Engineer: The target is ribosome-binding factor A from an unclassified cyanobacterium, a protein that helps the small ribosomal subunit mature. The site spans the edge of its beta sheet and the helices on either side, and the starting design is a 78-residue minibinder.

Target sequence: MSNSRRVSRVAAQIKREISQIILHEIKDERVLSGMVTVTDVDISGDLQHAKVFVSIYGAKDVKASSMAGIKSVTPEIRNHLAHRMRLRRTPELVFMEDNSLEKTTHVLTLLNHLNLQRQNQLDDCSSVQPYSLD

Starting binder sequence: QELTFDDGYFYYALKVVDDRLYPAFSFNAEGLTKEKAIKSAEKALEEVKKKFGADSEAVKQFEPFLLHNLAIVLRKLQ

This is the structural model for those sequences.
Amino acid sequence: MSNSRRVSRVAAQIKREISQIILHEIKDERVLSGMVTVTDVDISGDLQHAKVFVSIYGAKDVKASSMAGIKSVTPEIRNHLAHRMRLRRTPELVFMEDNSLEKTTHVLTLLNHLNLQRQNQLDDCSSVQPYSLD
Amino acid sequence: QELTFDDGYFYYALKVVDDRLYPAFSFNAEGLTKEKAIKSAEKALEEVKKKFGADSEAVKQFEPFLLHNLAIVLRKLQ
């Protein structure tokens, strides 16, 4: 098995486990209220450091509060991760905010493919440009 | 009440306490196309509506999070 496939598989496992830890083990209200998505895990080749990229749904102040909460409970998250993965040496975790959505309008066009009740045509009975912000 | 959704592409872990939704999301991009991502999002929404009721506060809270998650996924598939 190539090293890149092993690193990728470990990163995917860490991504799943951190999502479950945040939901089930973390009681910090700032973290819970931020509706956190783990978007990517970038683990070092020696498996000792992992950058965990998160996207937070919410206003700027909610995002800042949730990031502060995540950073404060990072040791707790790492401890849970160690138990779930049965690792003797669990990587150190650094949480980083993923702001990629705020830099593209093309994604908004793709979202119009979803026929969701929240979109403007279901709540307001009409198509709205741009999108649904009226 | 709790719901886990996992179709091999989208993973949701959802918990509802006092009408407040606590969600977590991750996704697997291997073999994922834009069309499959949209379908996974639609399936997840239907499962959430079935579990909690289409007019529930949980569904109202879930929809904008689902859109946010799908936007993340579609951006990474470009």

Analyst: All the structures and binding outcomes we discuss come from computation, not measurement.

Engineer: What happens with L21D, in the binder's third strand? The leucine only grazes target M35.

Analyst: Predicted binding is about the same, so the starting design remains the current lead. The aspartate finds no steady partner, and the binder shifts on the target. The leucine's contact may be too marginal here to be missed.

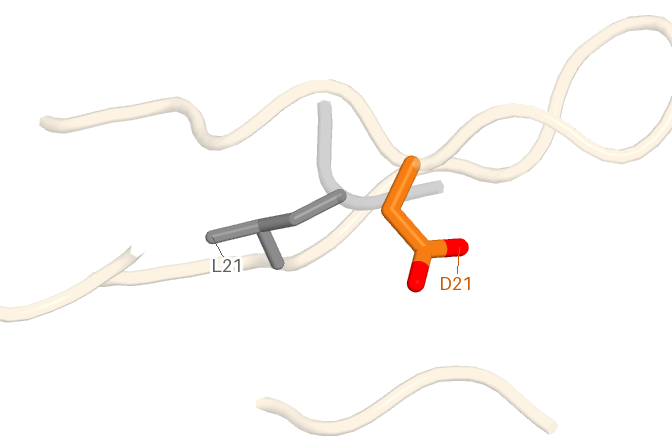
Close-up of L21D, with the old side chain gray and the new one orange; target residues are blue in these views, though none is near enough to appear here. In every panel, a dashed line is a polar contact in that particular model; the description keeps to bonds found in a majority of the models.

Engineer: L66, in the binder's second helix, has no steady contact with the target. How does L66M fare?

Analyst: It is computed to be neutral and is not kept. Methionine doesn't engage the target either. Elsewhere, packing against target H113, L114 and L116 loosens at no evident cost.

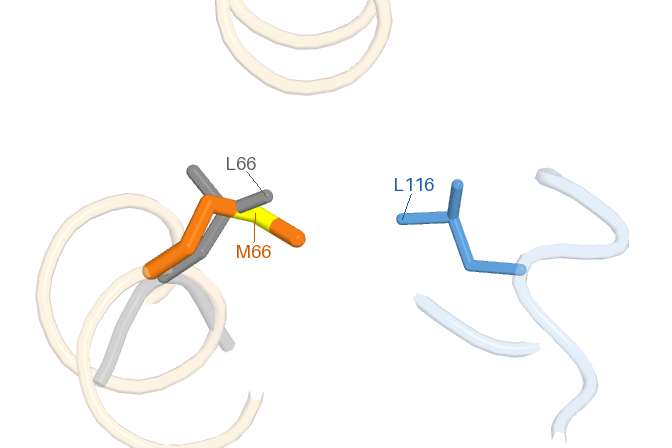
The L66M mutation, shown with target L116.

Engineer: And Q78N, at the binder's C-terminus, where the glutamine brushes target H106?

Analyst: The mutant is predicted to bind much like the current lead, which stays. The shorter asparagine loses that light touch, suggesting that this terminal side chain contributes little.

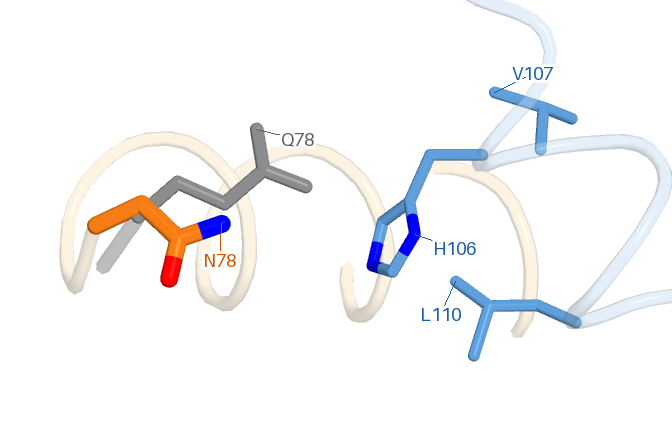
Q78N beside target H106, V107 and L110.

Engineer: Q61N makes the same swap in the second helix. The glutamine there is just within reach of target M35.

Analyst: Predicted binding hardly changes, and the mutation is left behind. Asparagine skims M35 too, so the length of this side chain seems to matter little.

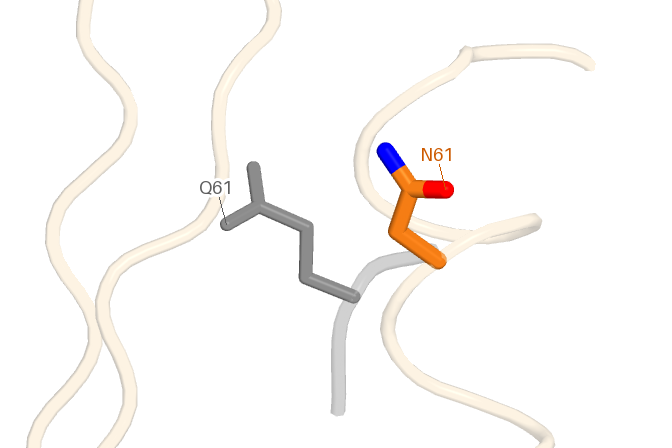
Close-up of Q61N, with no target residue near enough to be drawn.

Engineer: A13, on the binder's second strand, lightly touches target L23 and H24. What does A13S do?

Analyst: It is computed to be favorable, and this mutant becomes the current lead. Serine keeps those light contacts and also reaches target Q20. Elsewhere, binder L21 settles against target M35 and binder K76 against target T39, while binder L67 leaves target L116. The gain may come from filling a little more space or from this reseating; the contacts don't settle which.

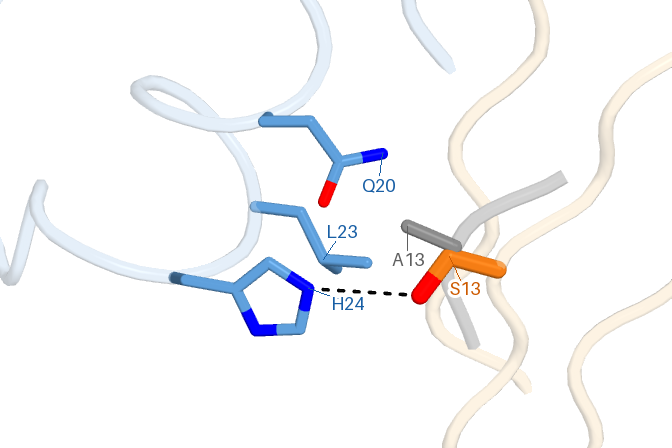
A13S with target Q20, L23 and H24.

Engineer: F65, in the binder's second helix, rests against target M35. What about F65A?

Analyst: Predicted binding is weaker, so phenylalanine stays. The mutant can't be placed reliably on the target, which leaves no new contacts to describe. Removing the ring probably leaves a hydrophobic gap that a methyl group cannot fill.

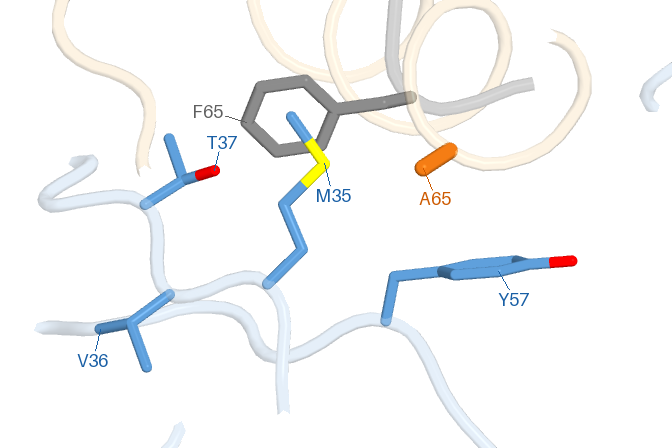
F65A with target M35, V36, T37 and Y57.

Engineer: Then how does F65L compare, with leucine replacing the ring that lies on target M35?

Analyst: That is also computed to be unfavorable and is dropped. Leucine only grazes target Y57, and binder L21, I72 and K76 lose their packing on target M35, T37 and T39, respectively. Taken with the alanine result, this suggests that hydrophobicity alone is not enough, and that the position needs the ring's bulk or flat shape.

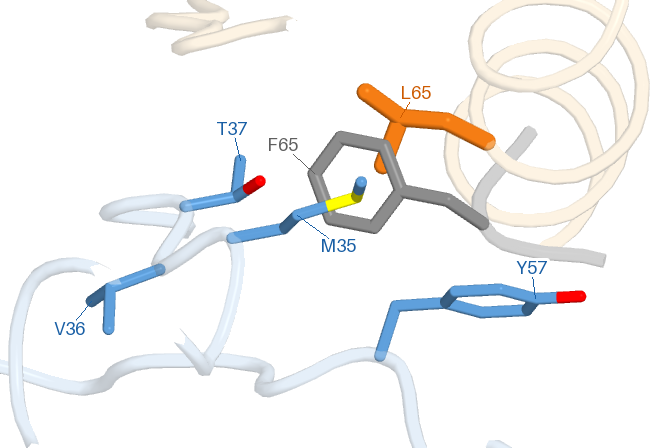
F65L alongside target M35, V36, T37 and Y57.

Engineer: Near the end of that helix, binder K76 leans on target T39. What comes of K76R?

Analyst: There is no real change in predicted binding, and the current lead keeps lysine. Arginine forms a salt bridge with target D40 and a hydrogen bond to the T39 backbone, but it also comes close to the positive charge of target K15. That repulsion may cancel what the new bonds offer.

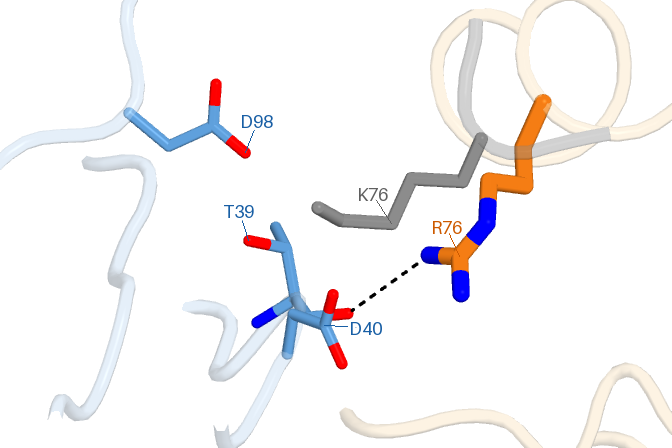
K76R with target T39, D40 and D98.

Engineer: The binder has its own K15, on the second strand, lying against target L23. How does K15W do?

Analyst: The mutation is computed to be unfavorable and is not carried forward. No dependable bound arrangement emerges, so the cause is uncertain. Lysine's slim, flexible chain can lie along a leucine while leaving its charge exposed, and a rigid indole may not fit the same space.

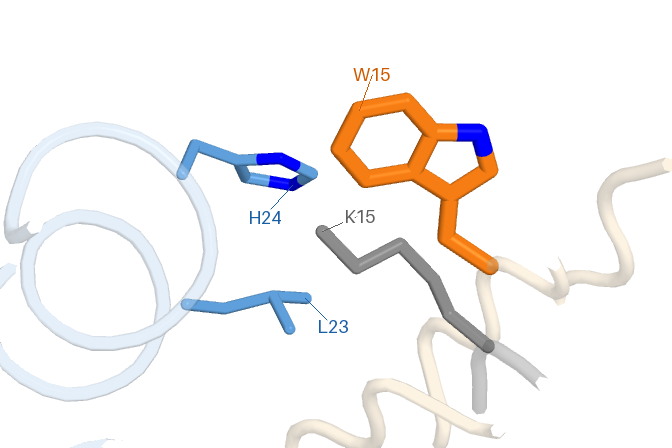
Binder mutation K15W beside target L23 and H24.

Engineer: Back at binder K76, with its packing on target T39, what does K76N give?

Analyst: Weaker predicted binding, so lysine stays again. Asparagine makes only glancing contact with target K15 and T39, and binder L21 comes off target M35. Since arginine is tolerated, the position seems to need length, positive charge or both, which would suit the acidic target residues D40 and D98 nearby.

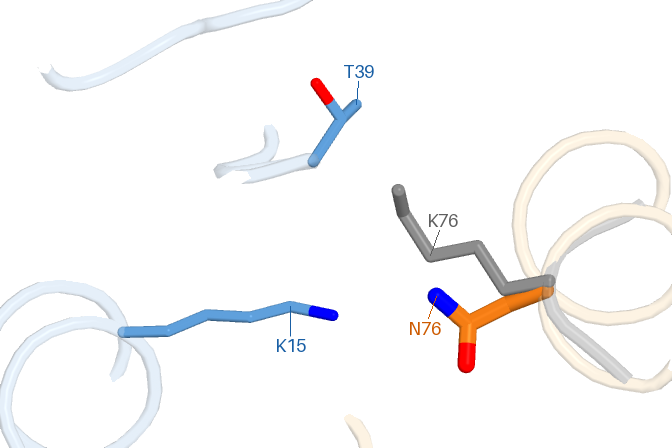
K76N with target K15 and T39, the old binder laid onto the new pose.

Engineer: P23 sits in the binder's third strand, against target M35. What is the effect of P23G?

Analyst: Predicted binding is much stronger, and the current lead now carries A13S/P23G. Glycine makes a backbone-to-backbone hydrogen bond with V36, on a target strand. Proline has no amide hydrogen to donate and its ring restricts the backbone, so removing it probably lets the two strands pair more fully.

Other contacts change as well. Binder E2 meets target H24, and target R16 gains a salt bridge from binder D6 and packing from binder Y11, while binder A24 and A71 lose contact with target L23 and L101. Some of the benefit may come from this wider adjustment.

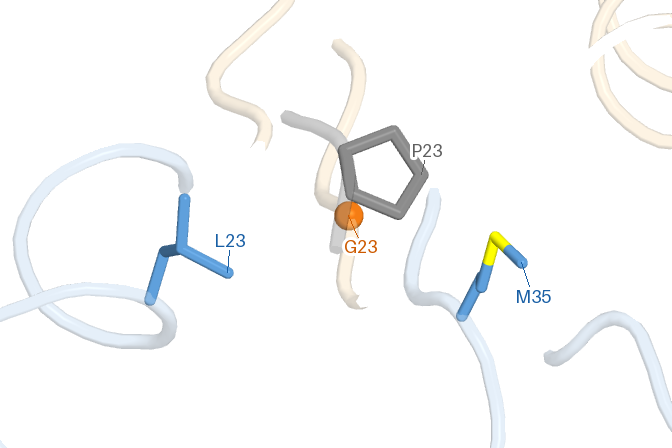
P23G with target L23 and M35.

Engineer: What about E63L, in the second helix? The glutamate has no lasting contact with the target.

Analyst: It is computed to make little difference and is set aside. Leucine finds no steady partner either, so the added hydrophobic surface presumably goes unused. Binder K76 trades a salt bridge with target D40 for one with D98.

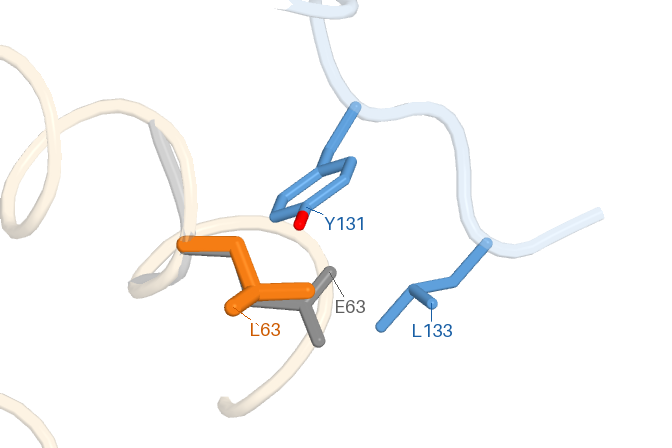
E63L with target Y131 and L133, the old binder superimposed on the new pose.

Engineer: In the current lead, binder S13 sits against target L23. How does S13V turn out?

Analyst: Predicted binding is stronger, making A13V/P23G the current lead, counted from the starting design. Valine nestles among S19, Q20, L23 and H24 on the target helix, and binder S26 gains a hydrogen bond to target S19. Its branched side chain likely fills this space better than serine or alanine, and valine also suits a beta strand.

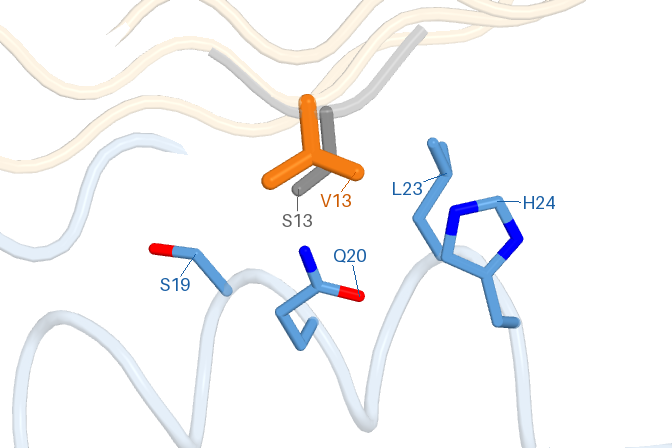
S13V among target S19, Q20, L23 and H24.

Engineer: On the same strand, binder Y11 lies across target R16, S19 and Q20 and hydrogen-bonds to Q20. What happens with Y11S?

Analyst: It is computed to be strongly unfavorable, so tyrosine is retained. Serine holds no steady contact with the target. Binder E2 also loses target H24, and binder S26 loses its bond to target S19. Tyrosine probably anchors this side of the interface with its broad ring and far-reaching hydroxyl, and serine appears too short to replace either.

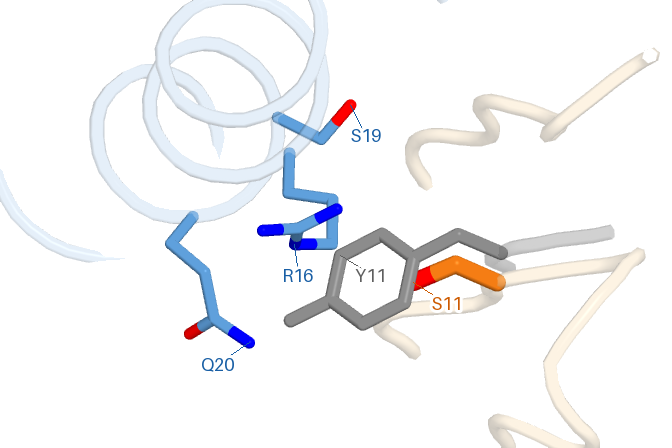
Y11S with target R16, S19 and Q20.

Engineer: K49, in the binder's first helix, doesn't consistently touch the target. Does K49Q matter?

Analyst: Predicted binding is essentially unchanged, and the current lead stands. Glutamine stays clear of the target as well, so the charge here seems unimportant to the interface.

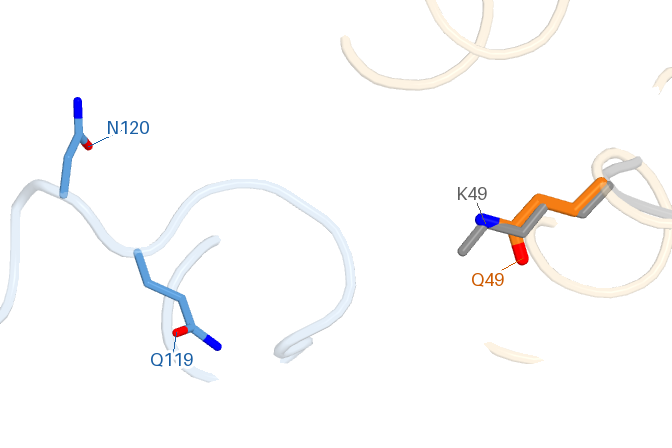
K49Q shown with target Q119 and N120.

Engineer: And L70G, in the second helix, where the leucine meets target L114?

Analyst: The mutant comes out about level in predicted binding and is not adopted. Glycine just brushes target L110, and binder F27 and R75 lose packing on target T39 and T104. The contacts don't explain why losing a whole side chain costs so little, especially as glycine tends to destabilize helices.

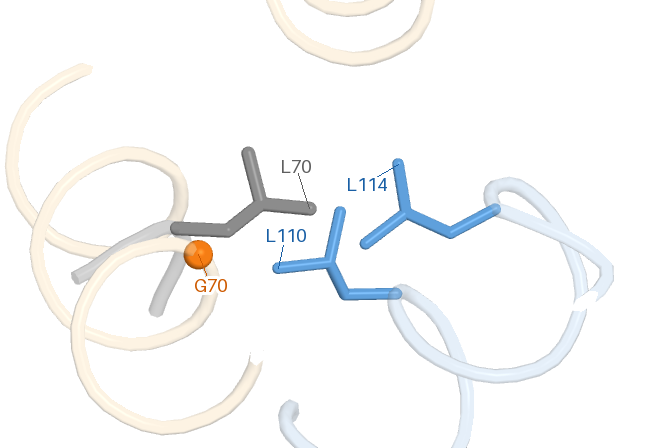
L70G beside target L110 and L114.

Engineer: E30, in a binder loop, makes faint contact with target R5. What does E30Q do?

Analyst: It is computed to be neither favorable nor unfavorable, so glutamate stays. Glutamine has no steady target contact. Any attraction between the glutamate and that arginine was probably too loose to count for much.

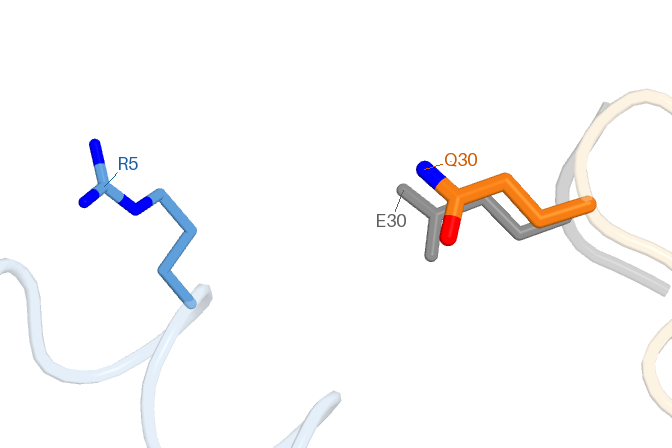
E30Q with target R5.

Engineer: R75, in the binder's second helix, both rests on target T104 and hydrogen-bonds to it. How about R75Y?

Analyst: Predicted binding is similar, and arginine remains. Tyrosine lies against target S100 and T104 without the hydrogen bond, while binder L70 and I72 lose touch with target L114 and T37. The ring's packing may roughly offset those losses.

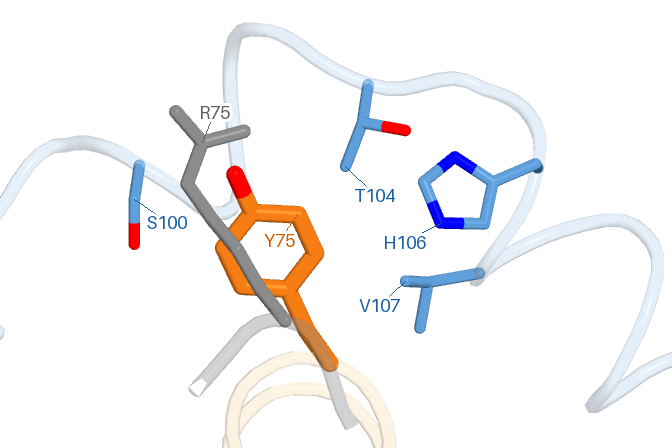
R75Y with target S100, T104, H106 and V107.

Engineer: I38, in the binder's first helix, skims target L114. What follows from I38K?

Analyst: The computed effect is negligible, and the mutation is not kept. Lysine makes no lasting contact, and some packing on target L111 and T104 is lost elsewhere. The position seems peripheral enough to accept a charge.

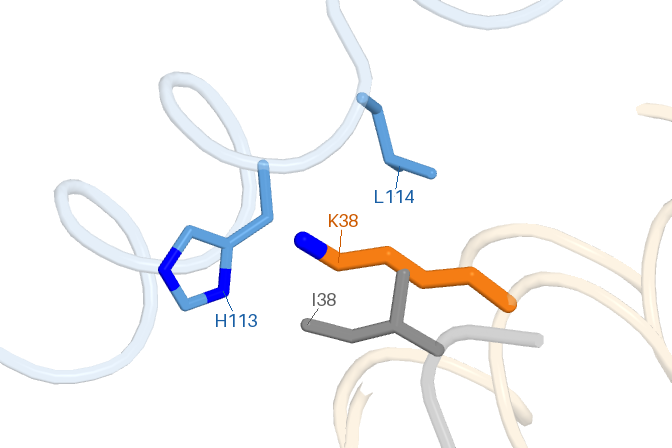
I38K beside target H113 and L114.

Engineer: Which design comes out best overall?

Analyst: The A13V/P23G mutant, with position 13 reached by way of serine. Its predicted binding is much stronger than that of the starting design, and its interface is modelled with confidence.

Final binder sequence: QELTFDDGYFYYVLKVVDDRLYGAFSFNAEGLTKEKAIKSAEKALEEVKKKFGADSEAVKQFEPFLLHNLAIVLRKLQ

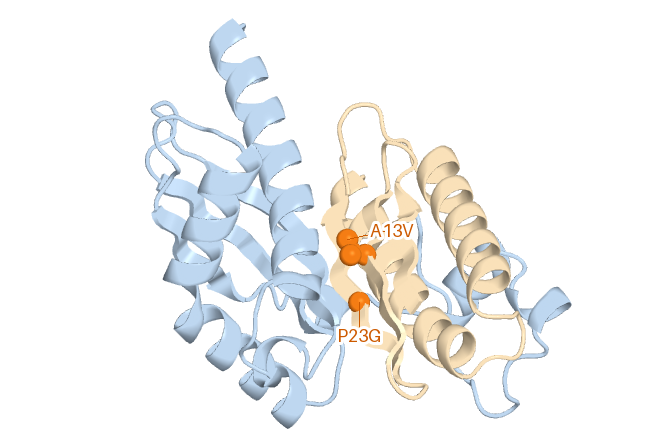
The whole final complex, with the target pale blue, the binder pale orange and the changes A13V/P23G as orange spheres.

Engineer: So what does this target want from a binder?

Analyst: The predictions favor a strand that pairs with the target's sheet, as binder G23 and F25 do through backbone hydrogen bonds to target V36 and V38. Position 23 seems to need a backbone free to pair, though glycine is the only replacement for proline examined.

Against the target helix running through R16 to H24, they favor a large aromatic that can hydrogen-bond, tyrosine, at binder position 11, a compact hydrophobic valine at 13, and lysine over tryptophan at 15. On the binder's second helix, they favor phenylalanine at 65, against target M35 and Y57, and a long, positively charged side chain at 76. Binder H68, N69 and I72 also contact the target's sheet in the model, but no mutant tests them.

The things to avoid are proline in the pairing strand, shorter side chains at binder positions 11, 65 and 76, and a bulky ring at 15. The mutations at fringe positions such as 30, 38, 49, 61, 63, 66 and 78 leave predicted binding about where it was.